Biochemist: The target is a HEAT repeat domain-containing protein, and the site mixes acidic side chains with aromatic and aliphatic ones, across helices and loops. How does a nanobody cover the greasy parts while accommodating the charges?

The target sequence is MNKTDSMAFLRAQQPLPDDDQLSQDLIDAYDVARRLFVADPDRAALSLFLRSFGTGDGWGVYPLVEDVFHACDRSDTVAAIREALEDPTLPDGSRYWVTQLAAAFPDSTLREGLARSLRSAHPDVREAAEMALEMLDRHATR

The starting nanobody is QVQLVETGGGLVQPGGSLRLSCTASGFTLSDYNVTWYRQAPGKQRELVAVIFASGDLTNYTDSVRGRFTISRDNTKNMVYLQMNSLKPEDTAVYYCNVFGLSSWGQGTQVTVSS

Structure prediction before any mutation:
């Protein structure tokens, strides 16, 4: 799958089905797209990945998506995370994973979006937001 | 404090076996899908095997299917990766992770060399 096809695939998976409705073919295609953008970074894919997470862990694939963001410039990554966290249409499953990613990329501009995650009805999202804010506070005192 | 620690790596000859362990503290591991990953030098980190939270369902990447077995021992709060018929291409740092943790551990090095 080339870059154009990978972008089209991601646009069709906003988000992916929840874990109990995934198929092997679907999650394999997603991991192919992830590996492509780790190897050939493109900031245009960041927004798509951040909205791709269904409920669950993607049969173990979603934690690997962090590597896509490490492959891009930090400023592009932080901007994409901020935009997703502040997006009122962010899928519920995606809010958890985007909040987790925010902990890996601490930046003061993420505080408003993390405050939205702190007010989530979902305990897992609130806990992830507390961790991300703790990491941000440690970073700010350096 | 919630932690996962990987152990059991080492140097082994091709065709050999190793058993890796993923030990959890601060939470009950059987409530979560647990996944083994690996990263070889100059390569991307890749999924190796997953064991789903009920403990009966597993999945493997094609390159290890039939050679590696993921399993769990709920009485010890541990997950294992039994690696048989090891090949040089299995040389990597191996990591375990669970849904809900955002940080990677240090991993455990497996080296398969003649």
């Amino acid at each position: 799958m080339n870059k154009t096809d990978s972008m089209a695939f991601l646009r069709a998976q906003q988000p992916l089905p929840d874990d109990d409705q995934l198929s092997q073919d679907l999650i394999d295609a997603y991991d192919v797209a992830r590996r492509l953008f780790v190897a050939d970074p493109d900031r245009a894919a960041l927004s798509l990945f951040l909205r791709s997470f269904g409920t669950g862990d993607g049969w173990g694939v979603y934690p690997l998506v962090e590597d896509v963001f490490h492959a891009c410039d930090r400023s592009d990554t932080v901007a994409a995370i901020r935009e997703a966290l502040e997006d009122p249409t962010l899928p519920d499953g995606s809010r958890y994973w985007v909040t987790q990613l925010a902990a890996a990329f601490p930046d003061s501009t993420l505080r408003e979006g993390l405050a939205r995650s702190l007010r989530s009805a979902h305990p897992d999202v609130r806990e992830a937001a507390e961790m991300a804010l703790e990491m941000l506070d440690r970073h700010a005192t350096r | 404090q919630v932690q996962l620690v990987e152990t059991g790596g080492g140097l082994v000859q091709p065709g050999g076996s190793l058993r890796l362990s993923c030990t959890a503290s601060g939470f009950t591991l059987s409530d979560y899908n647990v996944t083994w990953y690996r990263q070889a030098p100059g390569k991307q980190r890749e999924l190796v095997a997953v064991i789903f939270a009920s403990g009966d369902l597993t999945n493997y990447t094609d390159s290890v299917r039939g050679r590696f077995t993921i399993s769990r021992d709920n009485t010890k709060n541990m997950v294992y990766l039994q690696m048989n018929s090891l090949k040089p291409e299995d040389t990597a740092v191996y990591y375990c992770n669970v849904f809900g943790l955002s940080s990677w551990g240090q991993g455990t090095q497996v080296t398969v060399s003649s």

Structural biologist: Every structure and outcome here is computed, with no affinity measured. Numbering is sequential along each chain, not by an antibody scheme. Initially, the binder's framework lies against the target's Arg35, Val38, Gly60, Pro63 and Leu64, while its CDR loops reach Gln24, Asp57, Trp59, Tyr96 and Trp97. Each step is compared with the baseline, the best design so far.

Biochemist: What does Leu57Arg do in the binder's CDR2?

Structural biologist: It scores above the starting design and becomes the baseline. Leucine has no stable contact, whereas arginine grazes the target's Trp59. Arginine can pair favorably with aromatic rings, but so light a touch is an incomplete explanation.

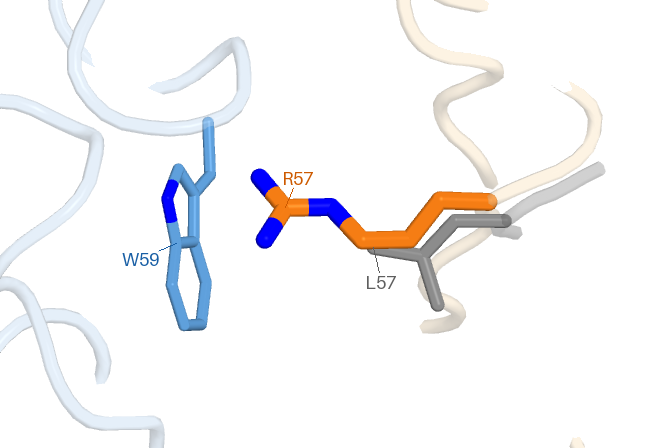
Leu57Arg beside the target's Trp59, with the old side chain gray, the new one orange and target residues blue. Here and below, any dashes link polar atoms that lie close in one sampled model; the description keeps to bonds found in a majority of the models.

Biochemist: And Arg57Tyr at the same position?

Structural biologist: That is expected to reduce affinity, so arginine stays. Tyrosine loses the touch on the target's Trp59 and finds no lasting replacement.

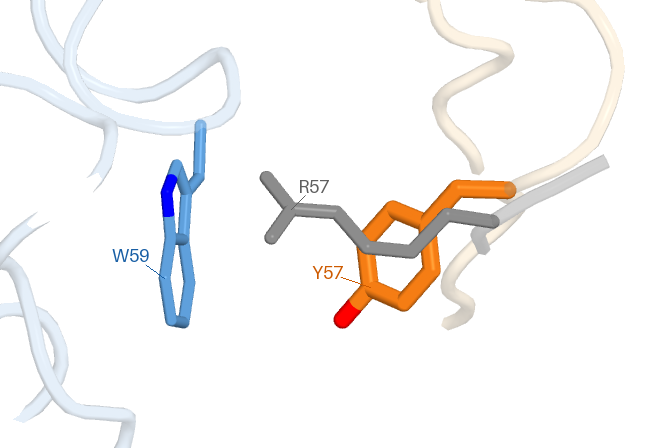
Arg57Tyr near the target's Trp59.

Biochemist: What about Asn33Ile in CDR1 with Phe99Leu in CDR3?

Structural biologist: The pair scores far below the baseline. The binder's Asn33 brushes the target's Asp57, and its Phe99 rests on the target's Gly56, Asp57, Tyr96 and Trp97. With both replaced, no reliable binding arrangement emerges, and neither edit can be singled out.

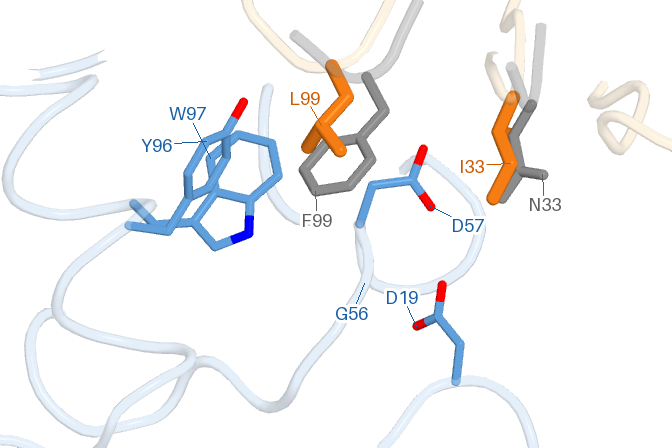
Asn33Ile and Phe99Leu with the target's Asp19, Gly56, Asp57, Tyr96 and Trp97.

Biochemist: How does Asn59Met fare in CDR2?

Structural biologist: It scores below the baseline. Asparagine hydrogen-bonds to the target's Gln24, while methionine leans on the target's Trp59 instead. The added packing apparently fails to repay the lost polar contact.

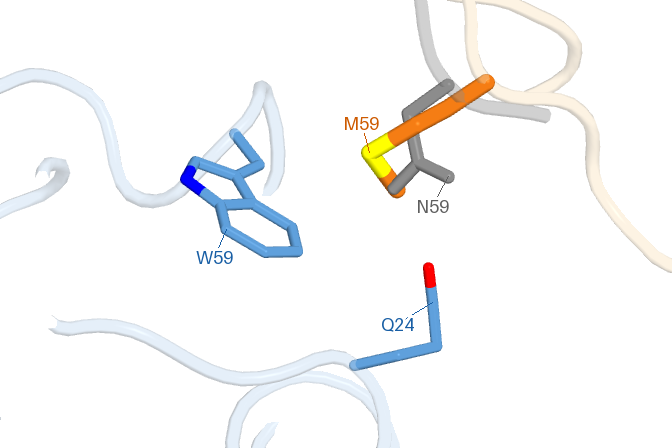
Asn59Met with the target's Gln24 and Trp59.

Biochemist: Suppose Asn59Ser comes with Gly100Gln in CDR3?

Structural biologist: Together they are expected to reduce affinity sharply. In the baseline, the binder's Asn59 bonds to the target's Gln24, and its Gly100 backbone to the target's Tyr96. The variant's placement is too uncertain to say what becomes of either bond.

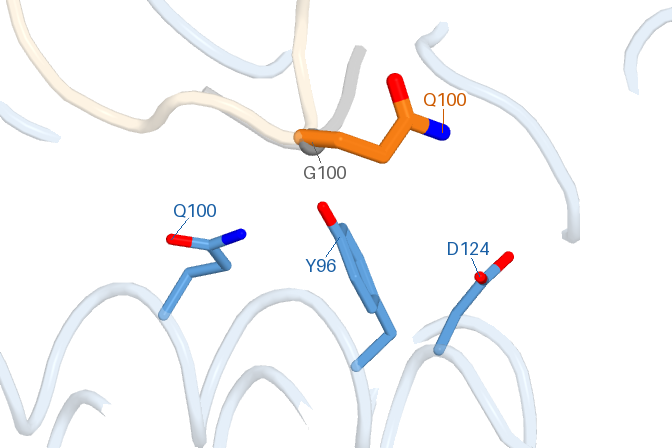
Gly100Gln laid onto the earlier design's pose, near the target's Tyr96, Gln100 and Asp124.

Biochemist: What happens with Asn59Arg and Phe99Thr?

Structural biologist: They score about level with the baseline and are not kept. Arginine gives up the target's Gln24 for a salt bridge to Asp28, plus packing and a backbone hydrogen bond at Trp59. Threonine trades phenylalanine's broad packing for a hydrogen bond to the target's Asp57. Gains and losses may cancel.

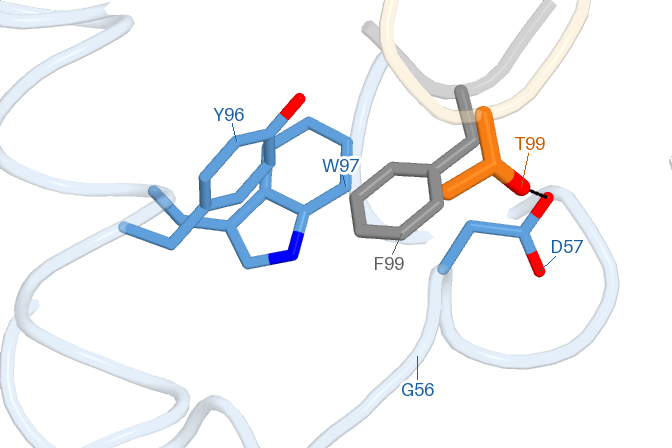
Phe99Thr with the target's Gly56, Asp57, Tyr96 and Trp97.

Biochemist: And Asn33Arg alone?

Structural biologist: It scores below the baseline. Where asparagine just reaches the target's Asp57, arginine forms salt bridges to Asp19 and Asp57 and lies against Trp59. Those contacts don't explain the decline, though stripping water from charged groups can cost more than pairing them returns.

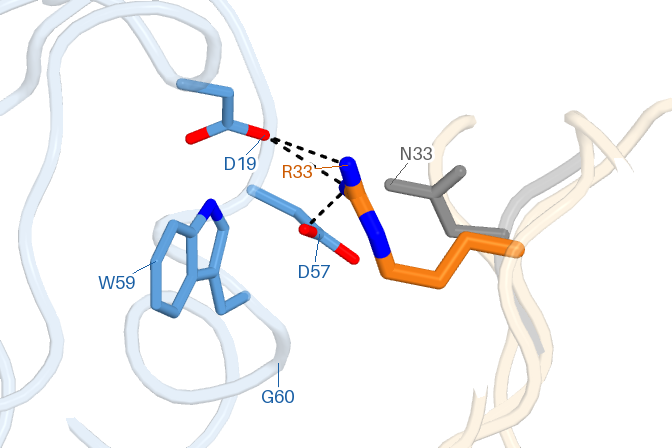
Asn33Arg with the target's Asp19, Asp57, Trp59 and Gly60.

Biochemist: What does Asn59Ser do by itself?

Structural biologist: Predicted affinity is essentially unchanged, and asparagine stays. Serine preserves the hydrogen bond to the target's Gln24, so either small polar residue seems to serve. This points to Gly100Gln, alone or in combination, as the trouble in the earlier pair.

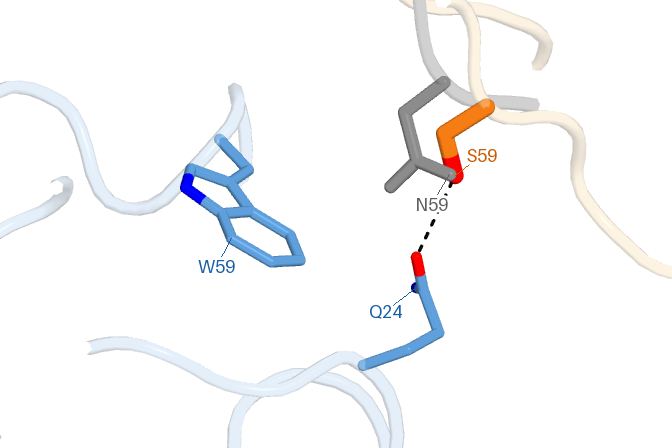
Asn59Ser with the target's Gln24 and Trp59.

Biochemist: How about Thr35Pro in CDR1 with Phe99Glu?

Structural biologist: This step falls far below the baseline. The binder's Thr35 skims the target's Gly60 and its Phe99 covers the patch around the target's Tyr96, but the variant cannot be placed with confidence. Proline might distort the strand, or glutamate might repel the target's Asp57; the pair doesn't distinguish these possibilities.

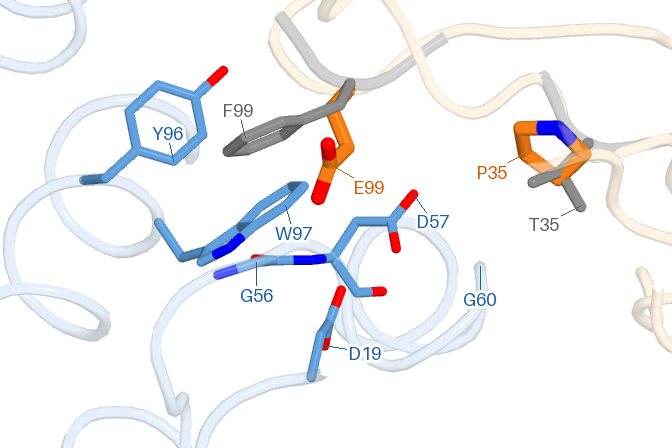
Thr35Pro and Phe99Glu laid onto the earlier design's pose, with the target's Asp57, Gly60, Tyr96 and Trp97.

Biochemist: What comes of Asn33Pro?

Structural biologist: A large reduction in affinity is expected, and the model settles on no dependable pose. Asparagine's contact with the target's Asp57 is slight, so I suspect proline's rigid backbone and missing amide hydrogen also matter.

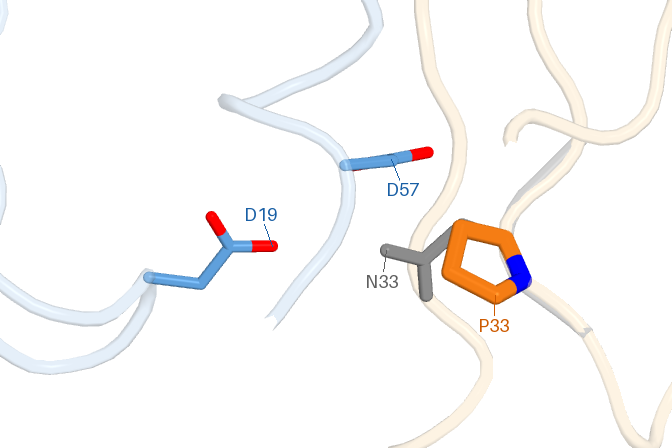
Asn33Pro laid onto the earlier design's pose, near the target's Asp19 and Asp57.

Biochemist: What about Ser102Phe in CDR3?

Structural biologist: It is expected to enhance affinity and joins the baseline. Serine hardly reaches the target's Gln100 and Met131, while phenylalanine settles against both. The ring probably buries helical surface that serine leaves exposed.

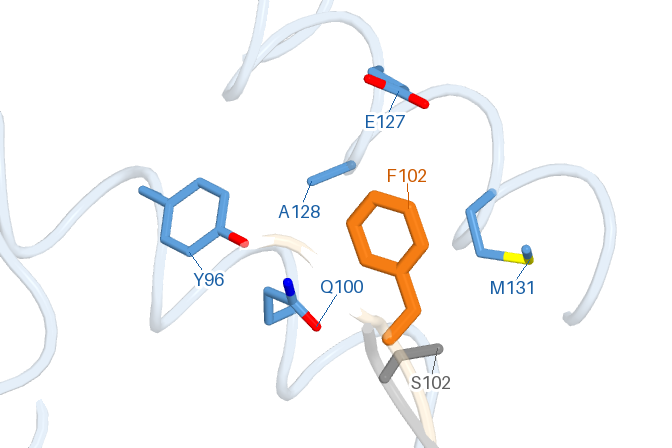
Ser102Phe with the target's Tyr96, Gln100, Glu127, Ala128 and Met131.

Biochemist: And Gly100Arg in that loop?

Structural biologist: It scores above the baseline and is carried forward. Arginine forms a salt bridge with the target's Glu127, and the backbone hydrogen bond to the target's Tyr96 passes from the binder's Gly100 to its Phe99. A side chain evidently can fit here, and arginine likely helps through a charge pairing that glutamine cannot offer.

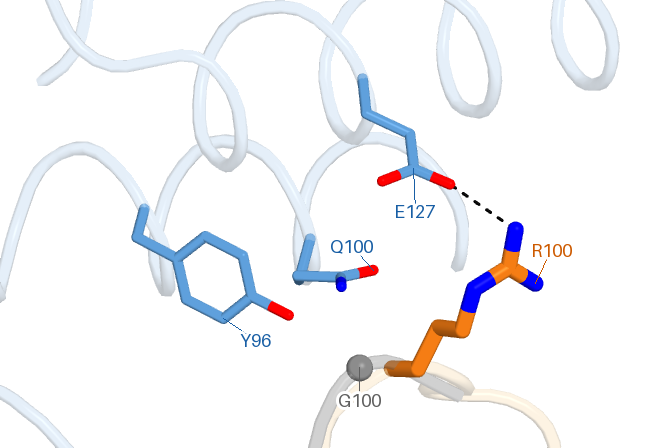
Gly100Arg with the target's Tyr96, Gln100 and Glu127.

Biochemist: Does Arg57Lys change anything?

Structural biologist: It scores about the same, so arginine remains. The faint contact with the target's Trp59 disappears, as does packing between the binder's Phe102 and the target's Glu66. Since lysine matches arginine while leucine and tyrosine trail it, positive charge near this acidic site may matter more than touching the ring.

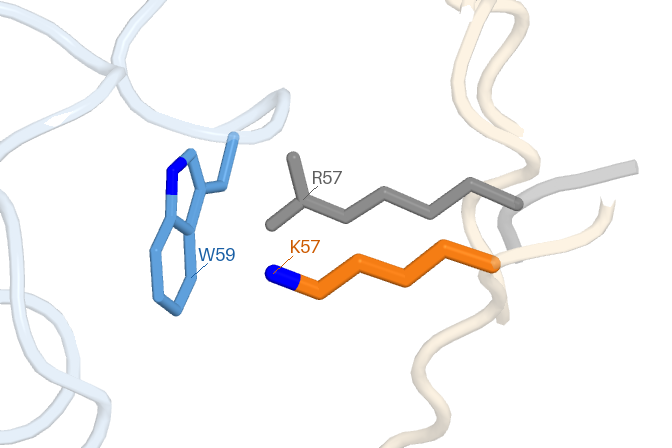
Arg57Lys near the target's Trp59.

Biochemist: What about Arg100His with Phe102Asn?

Structural biologist: They are expected to reduce affinity greatly. Histidine rests on the target's Asp124, abandoning the Glu127 salt bridge. Asparagine merely grazes the target's Gln100 and Met131, where phenylalanine packs on Glu66, Gln100 and Leu101. The binder's Leu47 gains the target's Val61, but its Arg45 loses the bridge to Asp67, its Trp104 leaves Pro63, and its Asp62 nears the target's like-charged Asp28. The edits share the outcome.

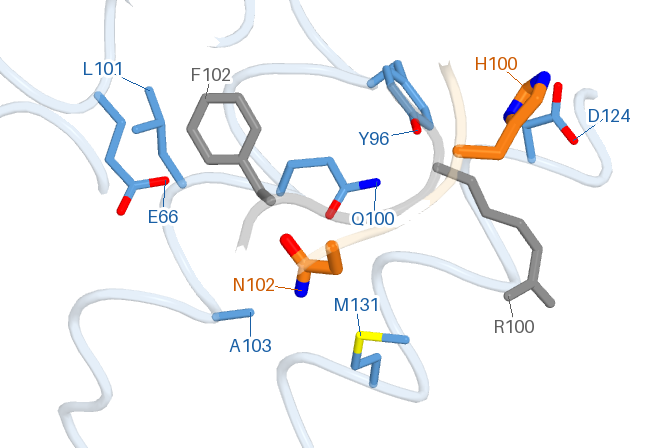
Arg100His and Phe102Asn with the target's Glu66, Gln100, Leu101, Asp124 and Met131.

Biochemist: How do Thr28Ser in CDR1 and Phe99Lys fare?

Structural biologist: The pair scores above the baseline, and both are kept. Neither residue at binder position 28 holds a contact. Lysine loses phenylalanine's packing on the target's Asp57 but retains Tyr96 and Trp97 and the backbone bond to Tyr96. It adds a salt bridge to the target's Asp124, a bond to Thr55's backbone, and one from its own backbone to Gln100. The binder's Phe102 exchanges the target's Glu66 for Ala128, and its Arg45 loses the bridge to Asp67. Lysine is the likelier contributor, though no variant isolates it.

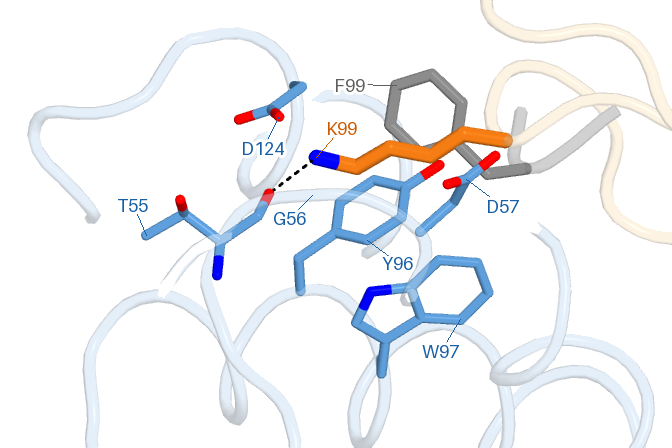
Phe99Lys with the target's Thr55, Asp57, Tyr96, Trp97 and Asp124.

Biochemist: And Thr35Gln?

Structural biologist: It scores below the baseline, so threonine stays. Glutamine keeps the packing on the target's Gly60 and adds a hydrogen bond to Asp57, and the binder's Arg45 regains its bridge. However, the binder's Asn33 stops packing on the target's Asp57, and its Arg57 leaves Trp59. The longer side chain may displace its neighbors.

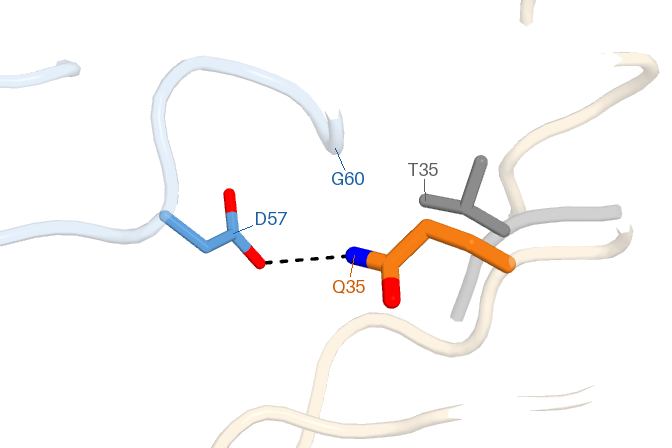
Thr35Gln with the target's Asp57 and Gly60.

Biochemist: Which design is best overall?

Structural biologist: The one carrying Thr28Ser, Leu57Arg, Phe99Lys, Gly100Arg and Ser102Phe. It scores far above the start, with a confidently predicted interface.

Its sequence is QVQLVETGGGLVQPGGSLRLSCTASGFSLSDYNVTWYRQAPGKQRELVAVIFASGDRTNYTDSVRGRFTISRDNTKNMVYLQMNSLKPEDTAVYYCNVKRLFSWGQGTQVTVSS

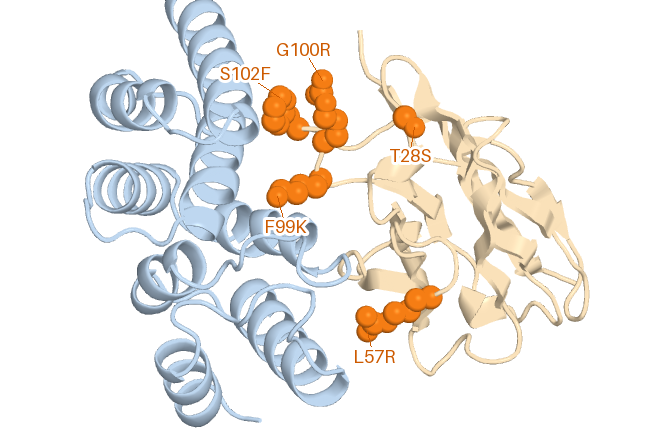
The final complex, with the target pale blue, the binder pale orange and side chains that differ from the start as orange spheres.

Biochemist: So what does this target want from a binder?

Structural biologist: The predictions favor long, positive side chains at binder positions 99 and 100, reaching the target's Asp124 and Glu127, and an aromatic ring at 102 against its Gln100, Ala128 and Met131. In CDR2, they favor a positive residue at 57 and a small polar one at 59, facing the target's Gln24. The binder's Tyr37, Gln44, Arg45, Leu47, Phe52 and Trp104, never varied, supply the remaining packing, from the target's Arg35 and Val38 to its Trp59 through Leu64.

In CDR1, they favor keeping Asn33 and Thr35, beside the target's Asp57 and Gly60. They disfavor proline or arginine at binder position 33, glutamine at 35, tyrosine at 57 and methionine at 59, even where the replacement adds salt bridges or hydrogen bonds.